# Tuning a nanobody against a DUF86 protein

The target, a DUF86 domain-containing protein from Nitrobacteraceae: MPGRDRHCRTARSGRCRPHPDGSCAVAVSRRSVLDWLNDIIAWGERLEGHLAGVSYEGFLNDPKTQDAAAKCAEAIGVAANELAKLDPTLEARFPELQLGLAYRARNKLSHGYYMVEQQIVWTTVTISIPQTVAAARRAKYLF

The starting nanobody: EVQLVESGGGVVQPGGSLRLSCVASRIISTDDLIAWYRQTPGNQRDWLATIQYSGAKHYADSVKGRFTVSRDNAKNTVYLQMNSLRPEDTALYYCRDIFDDYWGQGTLVTVSS

Predicted structure:
């Protein structure tokens, strides 16, 4: 009998598809478009929680909230870049996703050395990101 | 590299208006973020307004309701419309490409009676 792995033939956690020869192809586990959209929404909702009741002046004087907001914006930018790579047509269909903008904002936050201007962070997290999150919710209906 | 050139500064009386322009010499990214700043002698540059390629915009409280930022993407130009000018608006005005960190050379606005 060929050295066939019976465990592969019978089942794996939803990732194994049998071949006609009885072998089991292990699907490469990759994050889907829907997974990345859900990440954008989840980080956006976390950001909203961090900013609840926070004024602009309060934000400028609160390094803890600034750091939390920047982390959320960074995570959204990572997801935006992965989304753009995975489905290059998505932003054309949903321009308010602003995937390129979100990724450039993430790059500035990661590589801005010591000089990240909190006024620009505030614009990003209070105007740009809510638009991106709303667009991500609408785009989910395609998947 | 992109060069940004501001223009439209000048001398105006209190209550007057001016429109500044910021022209990019090269095509800027559709994912850009352009901002206006001003600087008085001996002080750091103050952020005034930000505008995205899409036209989405945000203002500092000190100029909200008096200043309007806008853009004409076909001309690679960003504008700052300044109304109800006050002597404290006297400054050197700069535009900046935030993500690529380019600054213009500035245009002077003087508000005096």
């Amino acid at each position: 009998m060929p050295g066939r792995d019976r465990h592969c033939r019978t089942a794996r956690s939803g990732r194994c598809r049998p071949h006609p020869d009885g072998s089991c192809a292990v699907a490469v586990s990759r994050r889907s478009v829907l997974d990345w959209l859900n990440d954008i929404i989840a980080w956006g909702e976390r950001l909203e929680g961090h900013l609840a009741g926070v004024s602009y002046e309060g934000f400028l004087n609160d390094p803890k909230t600034q750091d939390a907001a920047a982390k959320c914006a960074e995570a959204i930018g990572v997801a935006a870049n992965e989304l753009a790579k995975l489905d290059p047509t998505l932003e054309a269909r949903f321009p308010e996703l602003q995937l390129g903008l979100a990724y450039r904002a993430r790059n500035k936050l990661s590589h801005g050395y010591y000089m990240v201007e909190q006024q620009i962070v505030w614009t990003t997290v209070t105007i740009s990101i809510p638009q991106t999150v709303a667009a991500a919710r609408r785009a989910k209906y395609l998947f | 590299e992109v060069q940004l050139v501001e223009s439209g500064g000048g001398v105006v009386q209190p209550g007057g208006s001016l429109r500044l322009s910021c022209v990019a010499s090269r095509i800027i990214s559709t994912d850009d973020l352009i901002a206006w700043y001003r600087q008085t002698p001996g002080n750091q540059r103050d952020w005034l307004a930000t505008i995205q390629y899409s036209g989405a915009k945000h203002y500092a409280d000190s100029v909200k309701g008096r200043f309007t930022v806008s853009r004409d993407n076909a001309k690679n130009t960003v504008y700052l419309q300044m109304n109800s000018l006050r002597p404290e608006d006297t400054a050197l005005y700069y535009c900046r490409d935030i993500f690529d960190d380019y600054w213009g050379q500035g245009t002077l606005v003087t508000v005096s009676s």

The site is mostly helical. One stretch of the target presents Leu101 beside the positively charged Arg104 and Lys108, and another offers Ile120, Thr123, Ile127 and Gln131. Numbering runs sequentially along each chain, with no antibody scheme, and mutations are always in the nanobody. All structures and effects described here are computed predictions, not measurements.

## CDR2 and CDR3 on the target helices

Round 1, Gln52→Ile, is predicted to strengthen binding. The CDR2 glutamine lies against target Leu101 and hydrogen-bonds to target Ser128. Isoleucine keeps only the leucine contact, so a nonpolar partner for Leu101 seems worth more than that bond. Elsewhere, binder Asp32 gains a salt bridge to target Arg104, while binder Tyr37 and His58 lose contacts with target Glu117 and Thr123, respectively. This becomes the best design so far, the base for further mutations until another beats it.

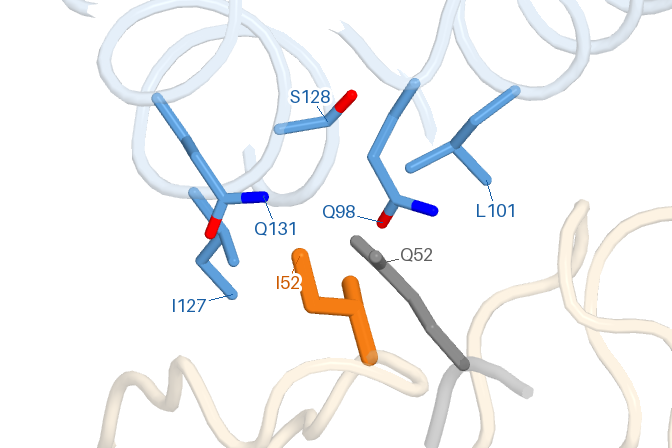
Gln52→Ile near target Leu101 and Ser128, with the old side chain gray, the new one orange and target residues blue. Throughout, dashed lines are the polar contacts of just the one model drawn; some don't hold up in repeat predictions, and the text doesn't count them.

With Ile98→Arg + Asp101→Ser in round 2, predicted affinity is much lower. In CDR3, Ile98 touches target Ile120 and Asp101 pairs with target Lys108, but the variant cannot be placed reliably. Adding a positive charge and removing a negative one near that lysine is a plausible cause.

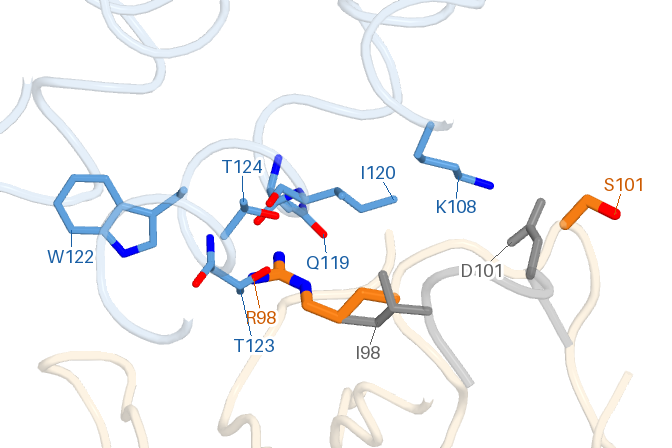
Ile98→Arg + Asp101→Ser, overlaid on the earlier pose, with target Lys108 and Ile120.

## CDR1 and CDR2 around target Leu101

Round 3 tries Asp32→Val + Leu33→Phe in CDR1, and the variant is predicted to bind more weakly. Its placement is uncertain. Valine cannot replace the salt bridge to target Arg104, and phenylalanine may be too bulky where Leu33 meets target Leu101. Either could be responsible.

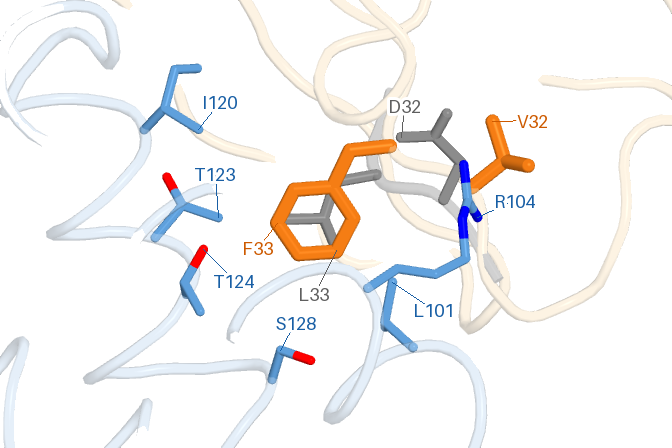
Asp32→Val + Leu33→Phe beside target Leu101 and Arg104.

Asp31→Glu + Leu33→Arg, in round 4, is predicted to weaken binding. Asp31 nestles against target Gly100 and Arg104, hydrogen-bonds to the backbone of target Leu101, and bonds to Arg104 through its own backbone. The variant has no dependable pose. A longer acid might spoil that fit or approach the like-charged target Glu91, while arginine brings charge to a nonpolar contact.

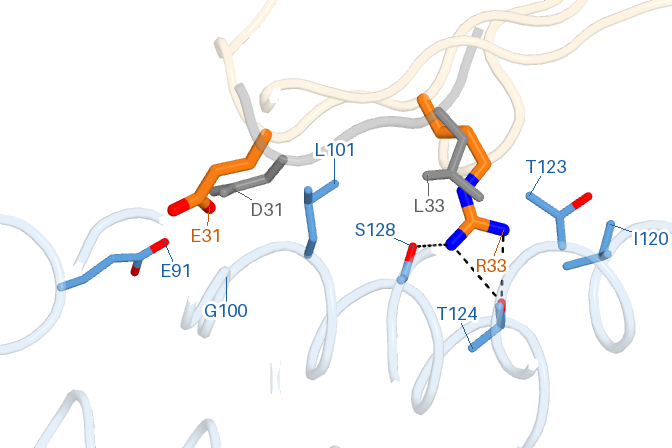
Asp31→Glu + Leu33→Arg with target Glu91, Gly100 and Leu101.

In round 5, Ser54→Asp lowers predicted affinity. The CDR2 serine hydrogen-bonds to target Gln131, whereas aspartate finds no lasting partner. New contacts elsewhere, including binder Ile52 against target Ser128, apparently do not compensate.

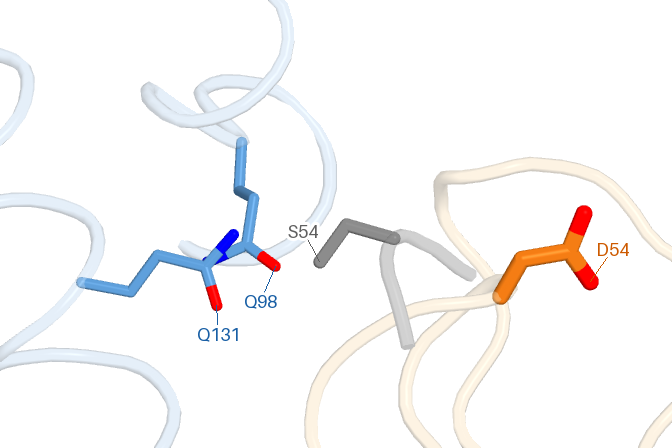
Ser54→Asp near target Gln98 and Gln131.

Round 6, Asp32→Ser, leaves predicted affinity about the same. The salt bridge to target Arg104 becomes a hydrogen bond, suggesting that a small polar group is enough here. Asp32 stays.

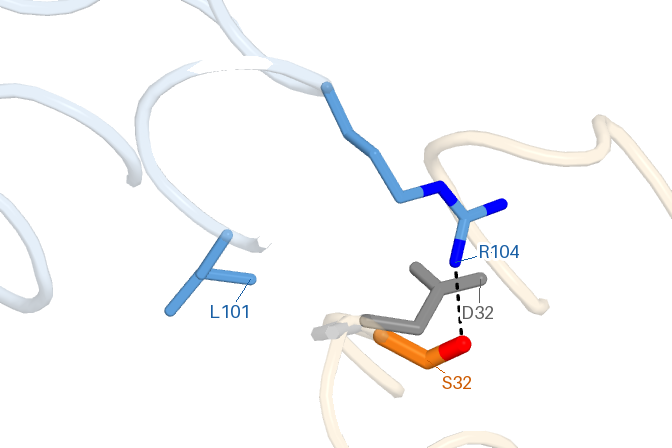
Asp32→Ser beside target Leu101 and Arg104.

The round 7 pair, Leu33→Ile + Ile52→Thr, is predicted to weaken binding. Both original residues rest on target Leu101, and the variant's pose is doubtful. Isoleucine branches closer to the backbone than leucine, and threonine is smaller and more polar than isoleucine, so either could disturb the fit.

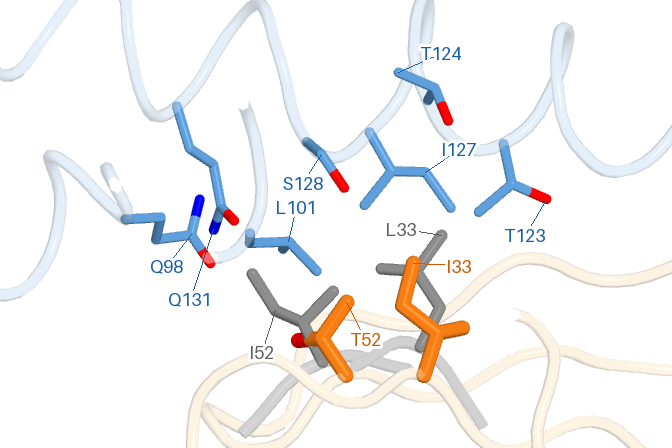
Leu33→Ile + Ile52→Thr around target Leu101 and Ile127.

For Asp31→Ile + Ile52→Leu in round 8, predicted affinity is far lower. No convincing pose emerges. Isoleucine cannot make Asp31's side-chain hydrogen bond to the backbone of target Leu101, though the reshaped side chain at 52 may also contribute.

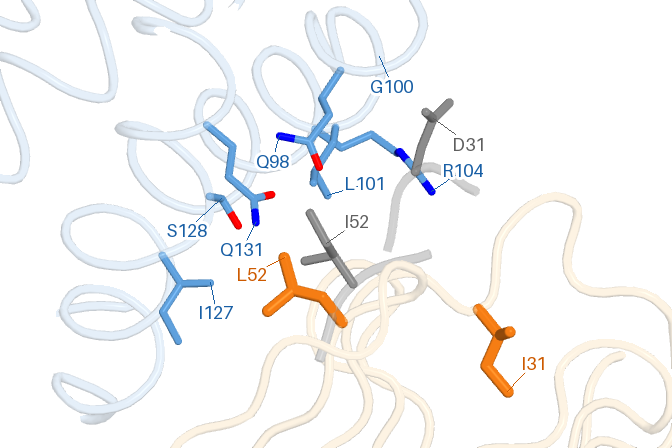
Asp31→Ile + Ile52→Leu with target Gly100, Leu101 and Arg104.

Round 9 brings Ser54→Asn, and predicted binding is essentially unchanged. Asparagine keeps the hydrogen bond to target Gln131 and adds one to target Gln98, without evident benefit. Its contrast with the similarly sized aspartate suggests that this spot prefers a neutral hydrogen-bond donor. Ser54 is retained.

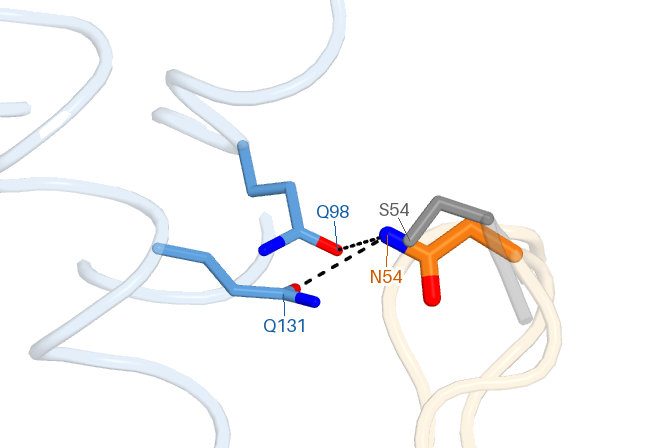
Ser54→Asn near target Gln98 and Gln131.

Leu33→Lys, in round 10, is predicted to weaken binding sharply. Leucine's packing on target Leu101 gives way to an unresolved pose, probably because a charged amine is costly to bury against a hydrocarbon side chain.

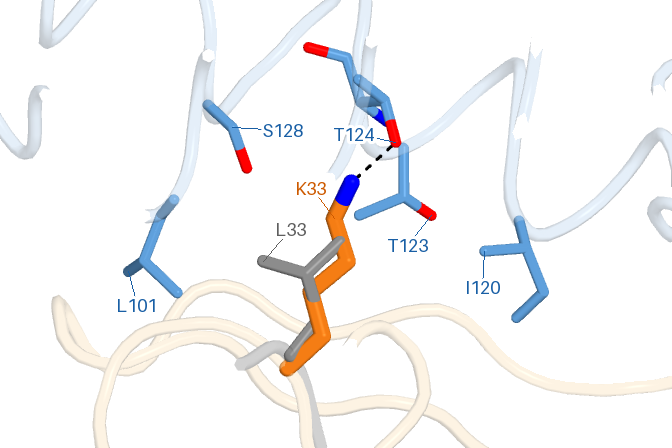
Leu33→Lys with target Leu101, Ile120 and Thr124.

Round 11 combines Thr30→Tyr + Ser54→Asn and is predicted to bind much more weakly. Thr30 in CDR1 only grazes target Gln98, yet the variant has no reliable placement. Since Asn54 alone changes little, suspicion falls on the large tyrosine, by itself or together with the asparagine.

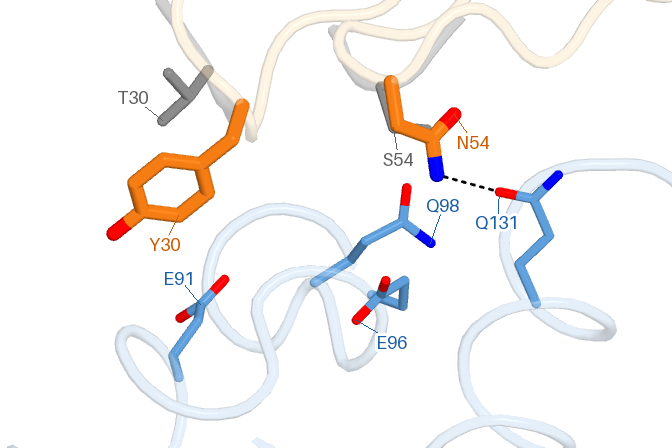
Thr30→Tyr + Ser54→Asn near target Glu91, Gln98 and Gln131.

## Contacts along target Ile120 to Gln131

With Ala56→Leu + Asp100→Glu in round 12, predicted affinity is lower. In CDR2, leucine turns a glancing contact with target Ile127 into real packing, and in CDR3, glutamate preserves the salt bridge to target Arg104. Binder Trp47 loses target Tyr56, but binder Tyr37 and His58 gain contacts, so the contacts do not clearly explain the drop.

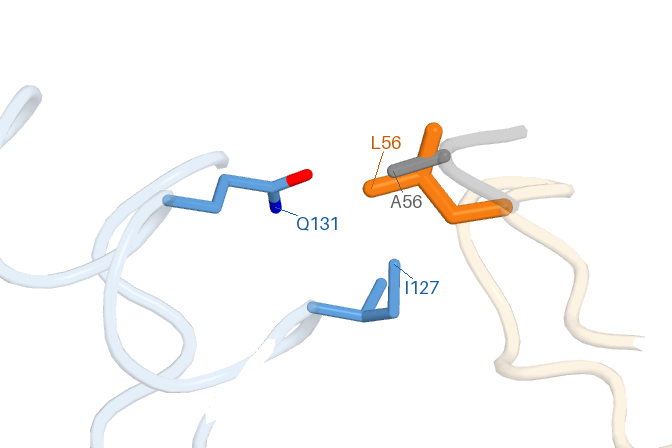
Ala56→Leu beside target Ile127 and Gln131.

Round 13, Leu33→His, is predicted to weaken binding greatly. Leucine sits against target Leu101, while the histidine variant cannot be positioned with confidence. Together with the lysine result, this suggests that the spot needs a nonpolar side chain.

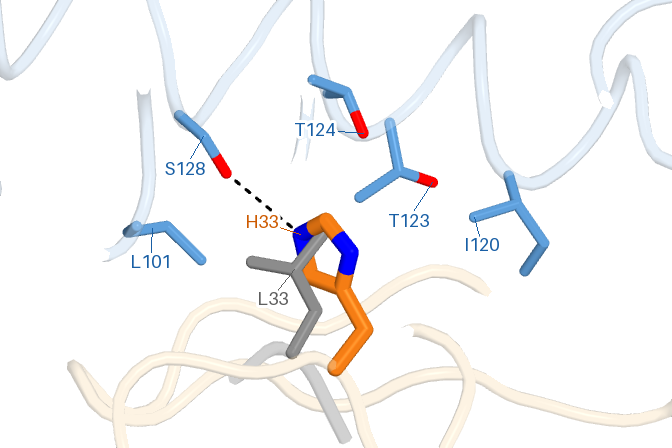
Leu33→His with target Leu101, Ile120 and Thr124.

In round 14, Ile98→Asp is predicted to bind far more tightly. Aspartate still touches target Ile120, while binder Tyr37 now packs against target Gln119 and binder Phe99 reaches Ile120. Negative charge may suit the neighborhood of target Lys108, consistent with the round 2 variant carrying arginine here. No new salt bridge appears, however, so that remains an inference. This is now the best design so far.

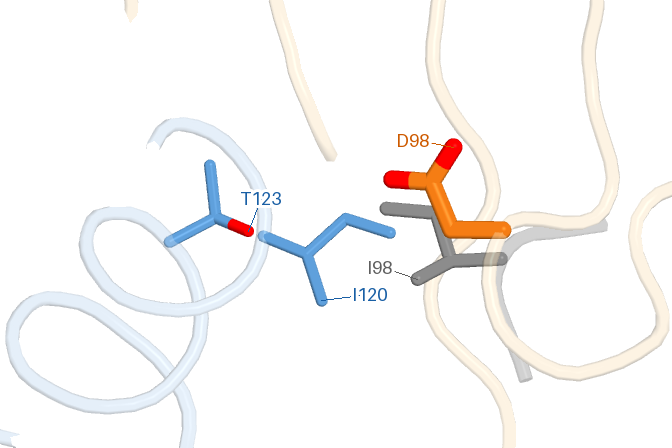
Ile98→Asp beside target Ile120 and Thr123.

Round 15, His58→Asn + Phe99→Leu, is predicted to strengthen binding further. His58 in CDR2 leans on target Thr126 and Ile127, whereas asparagine hydrogen-bonds to the threonine and keeps the isoleucine contact. Leu99 holds on to target Arg104, Ala105 and Lys108 but gives up phenylalanine's contacts with target Leu101 and Ile120. Meanwhile, binder Leu33 gains contact with Leu101 and binder Asp31 bonds to target Gln98. The smaller side chains may let CDR1 settle in, though neither can be credited alone. Both are carried forward.

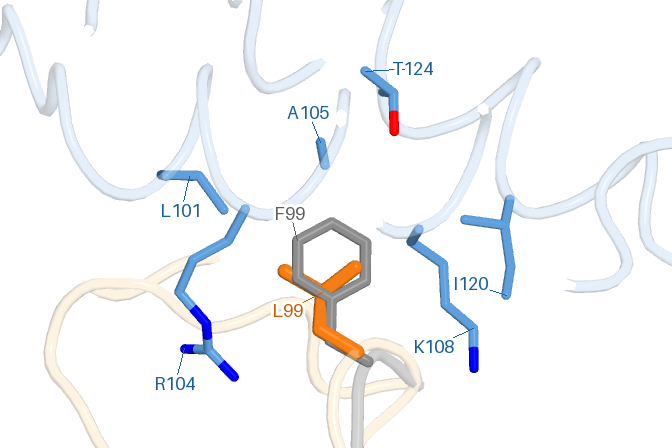
Phe99→Leu among target Leu101, Arg104, Ala105 and Lys108.

## The loops facing target Gln98 and Lys108

Predicted affinity is lower for Ser54→Thr + Asp98→Val in round 16. Threonine keeps the hydrogen bond to target Gln131 and adds packing there. Valine still meets target Ile120, but the backbone hydrogen bond from position 98 to target Lys108 disappears, as does binder Asp31's bond to target Gln98. This fits a preference for aspartate at 98 without isolating it.

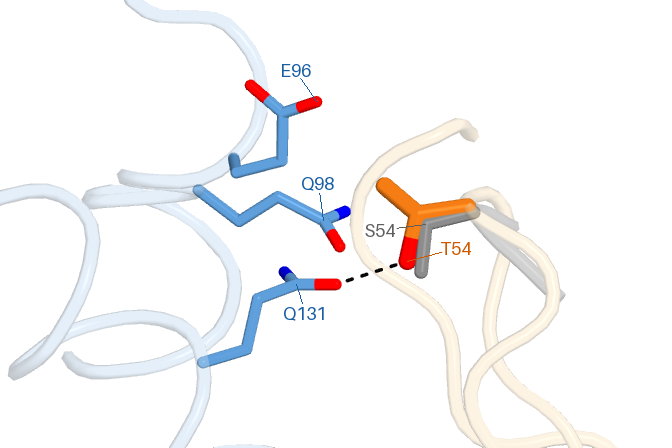
Ser54→Thr near target Gln98 and Gln131.

Round 17, Asp31→Pro + Ala56→Gly, is predicted to weaken binding severely. Proline keeps no stable contact where aspartate engages target Gln98, Gly100, Leu101 and Arg104. Glycine, like alanine, just brushes target Ile127 and Gln131. Binder Asp32 picks up contacts, but binder Thr30, Thr50 and Ile52 lose some. Proline is the likelier cause, as it lacks both the carboxylate and the backbone NH, although glycine could also loosen CDR2.

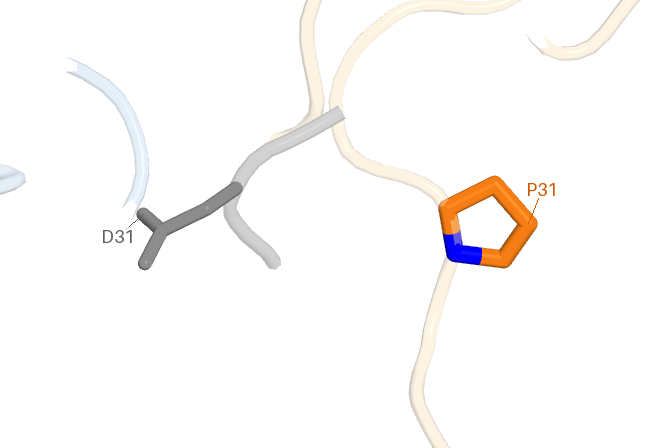
Asp31→Pro, with the old binder overlaid on the new pose and no target residue near enough to draw.

## What the target wants from a binder

The best design overall comes from round 15 and carries Gln52→Ile + His58→Asn + Ile98→Asp + Phe99→Leu. It is predicted to bind far more tightly than the start, with a confidently modelled interface.

Its sequence: EVQLVESGGGVVQPGGSLRLSCVASRIISTDDLIAWYRQTPGNQRDWLATIIYSGAKNYADSVKGRFTVSRDNAKNTVYLQMNSLRPEDTALYYCRDDLDDYWGQGTLVTVSS

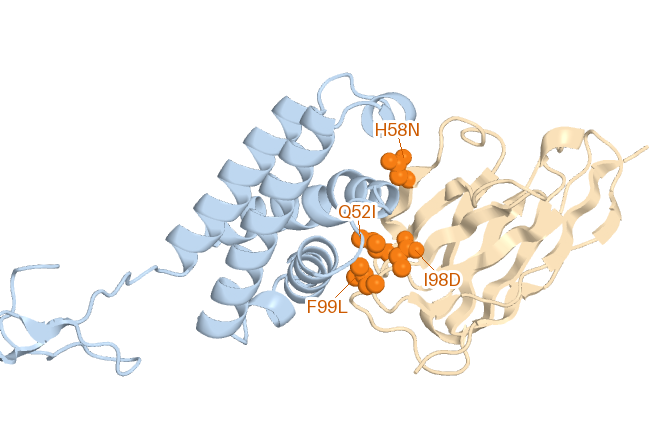
The final complex, with the target pale blue, the binder pale orange and side chains that differ from the start as orange spheres.

The predictions favor aliphatic side chains around target Leu101, supplied by binder Leu33 and Ile52, with Asp31 hydrogen-bonding alongside. Facing target Arg104 and Lys108, they favor an acidic CDR3 with Asp98 and Asp100, while Leu99 packs between those target residues. Position 54 suits serine or asparagine for target Gln131, position 32 accepts aspartate or serine, and Asn58, introduced together with Leu99, bonds to target Thr126. Binder Tyr37, Trp47 and Thr50 cover the stretch from target Gln119 to Ile127, and binder Arg96 pairs with target Glu117, though none of these is varied.

The clearest things to avoid, by these predictions, are lysine or histidine at 33 and aspartate at 54. Paired mutations also argue, less directly, against replacing Asp31, putting a large ring at 30, or making CDR3 more positive.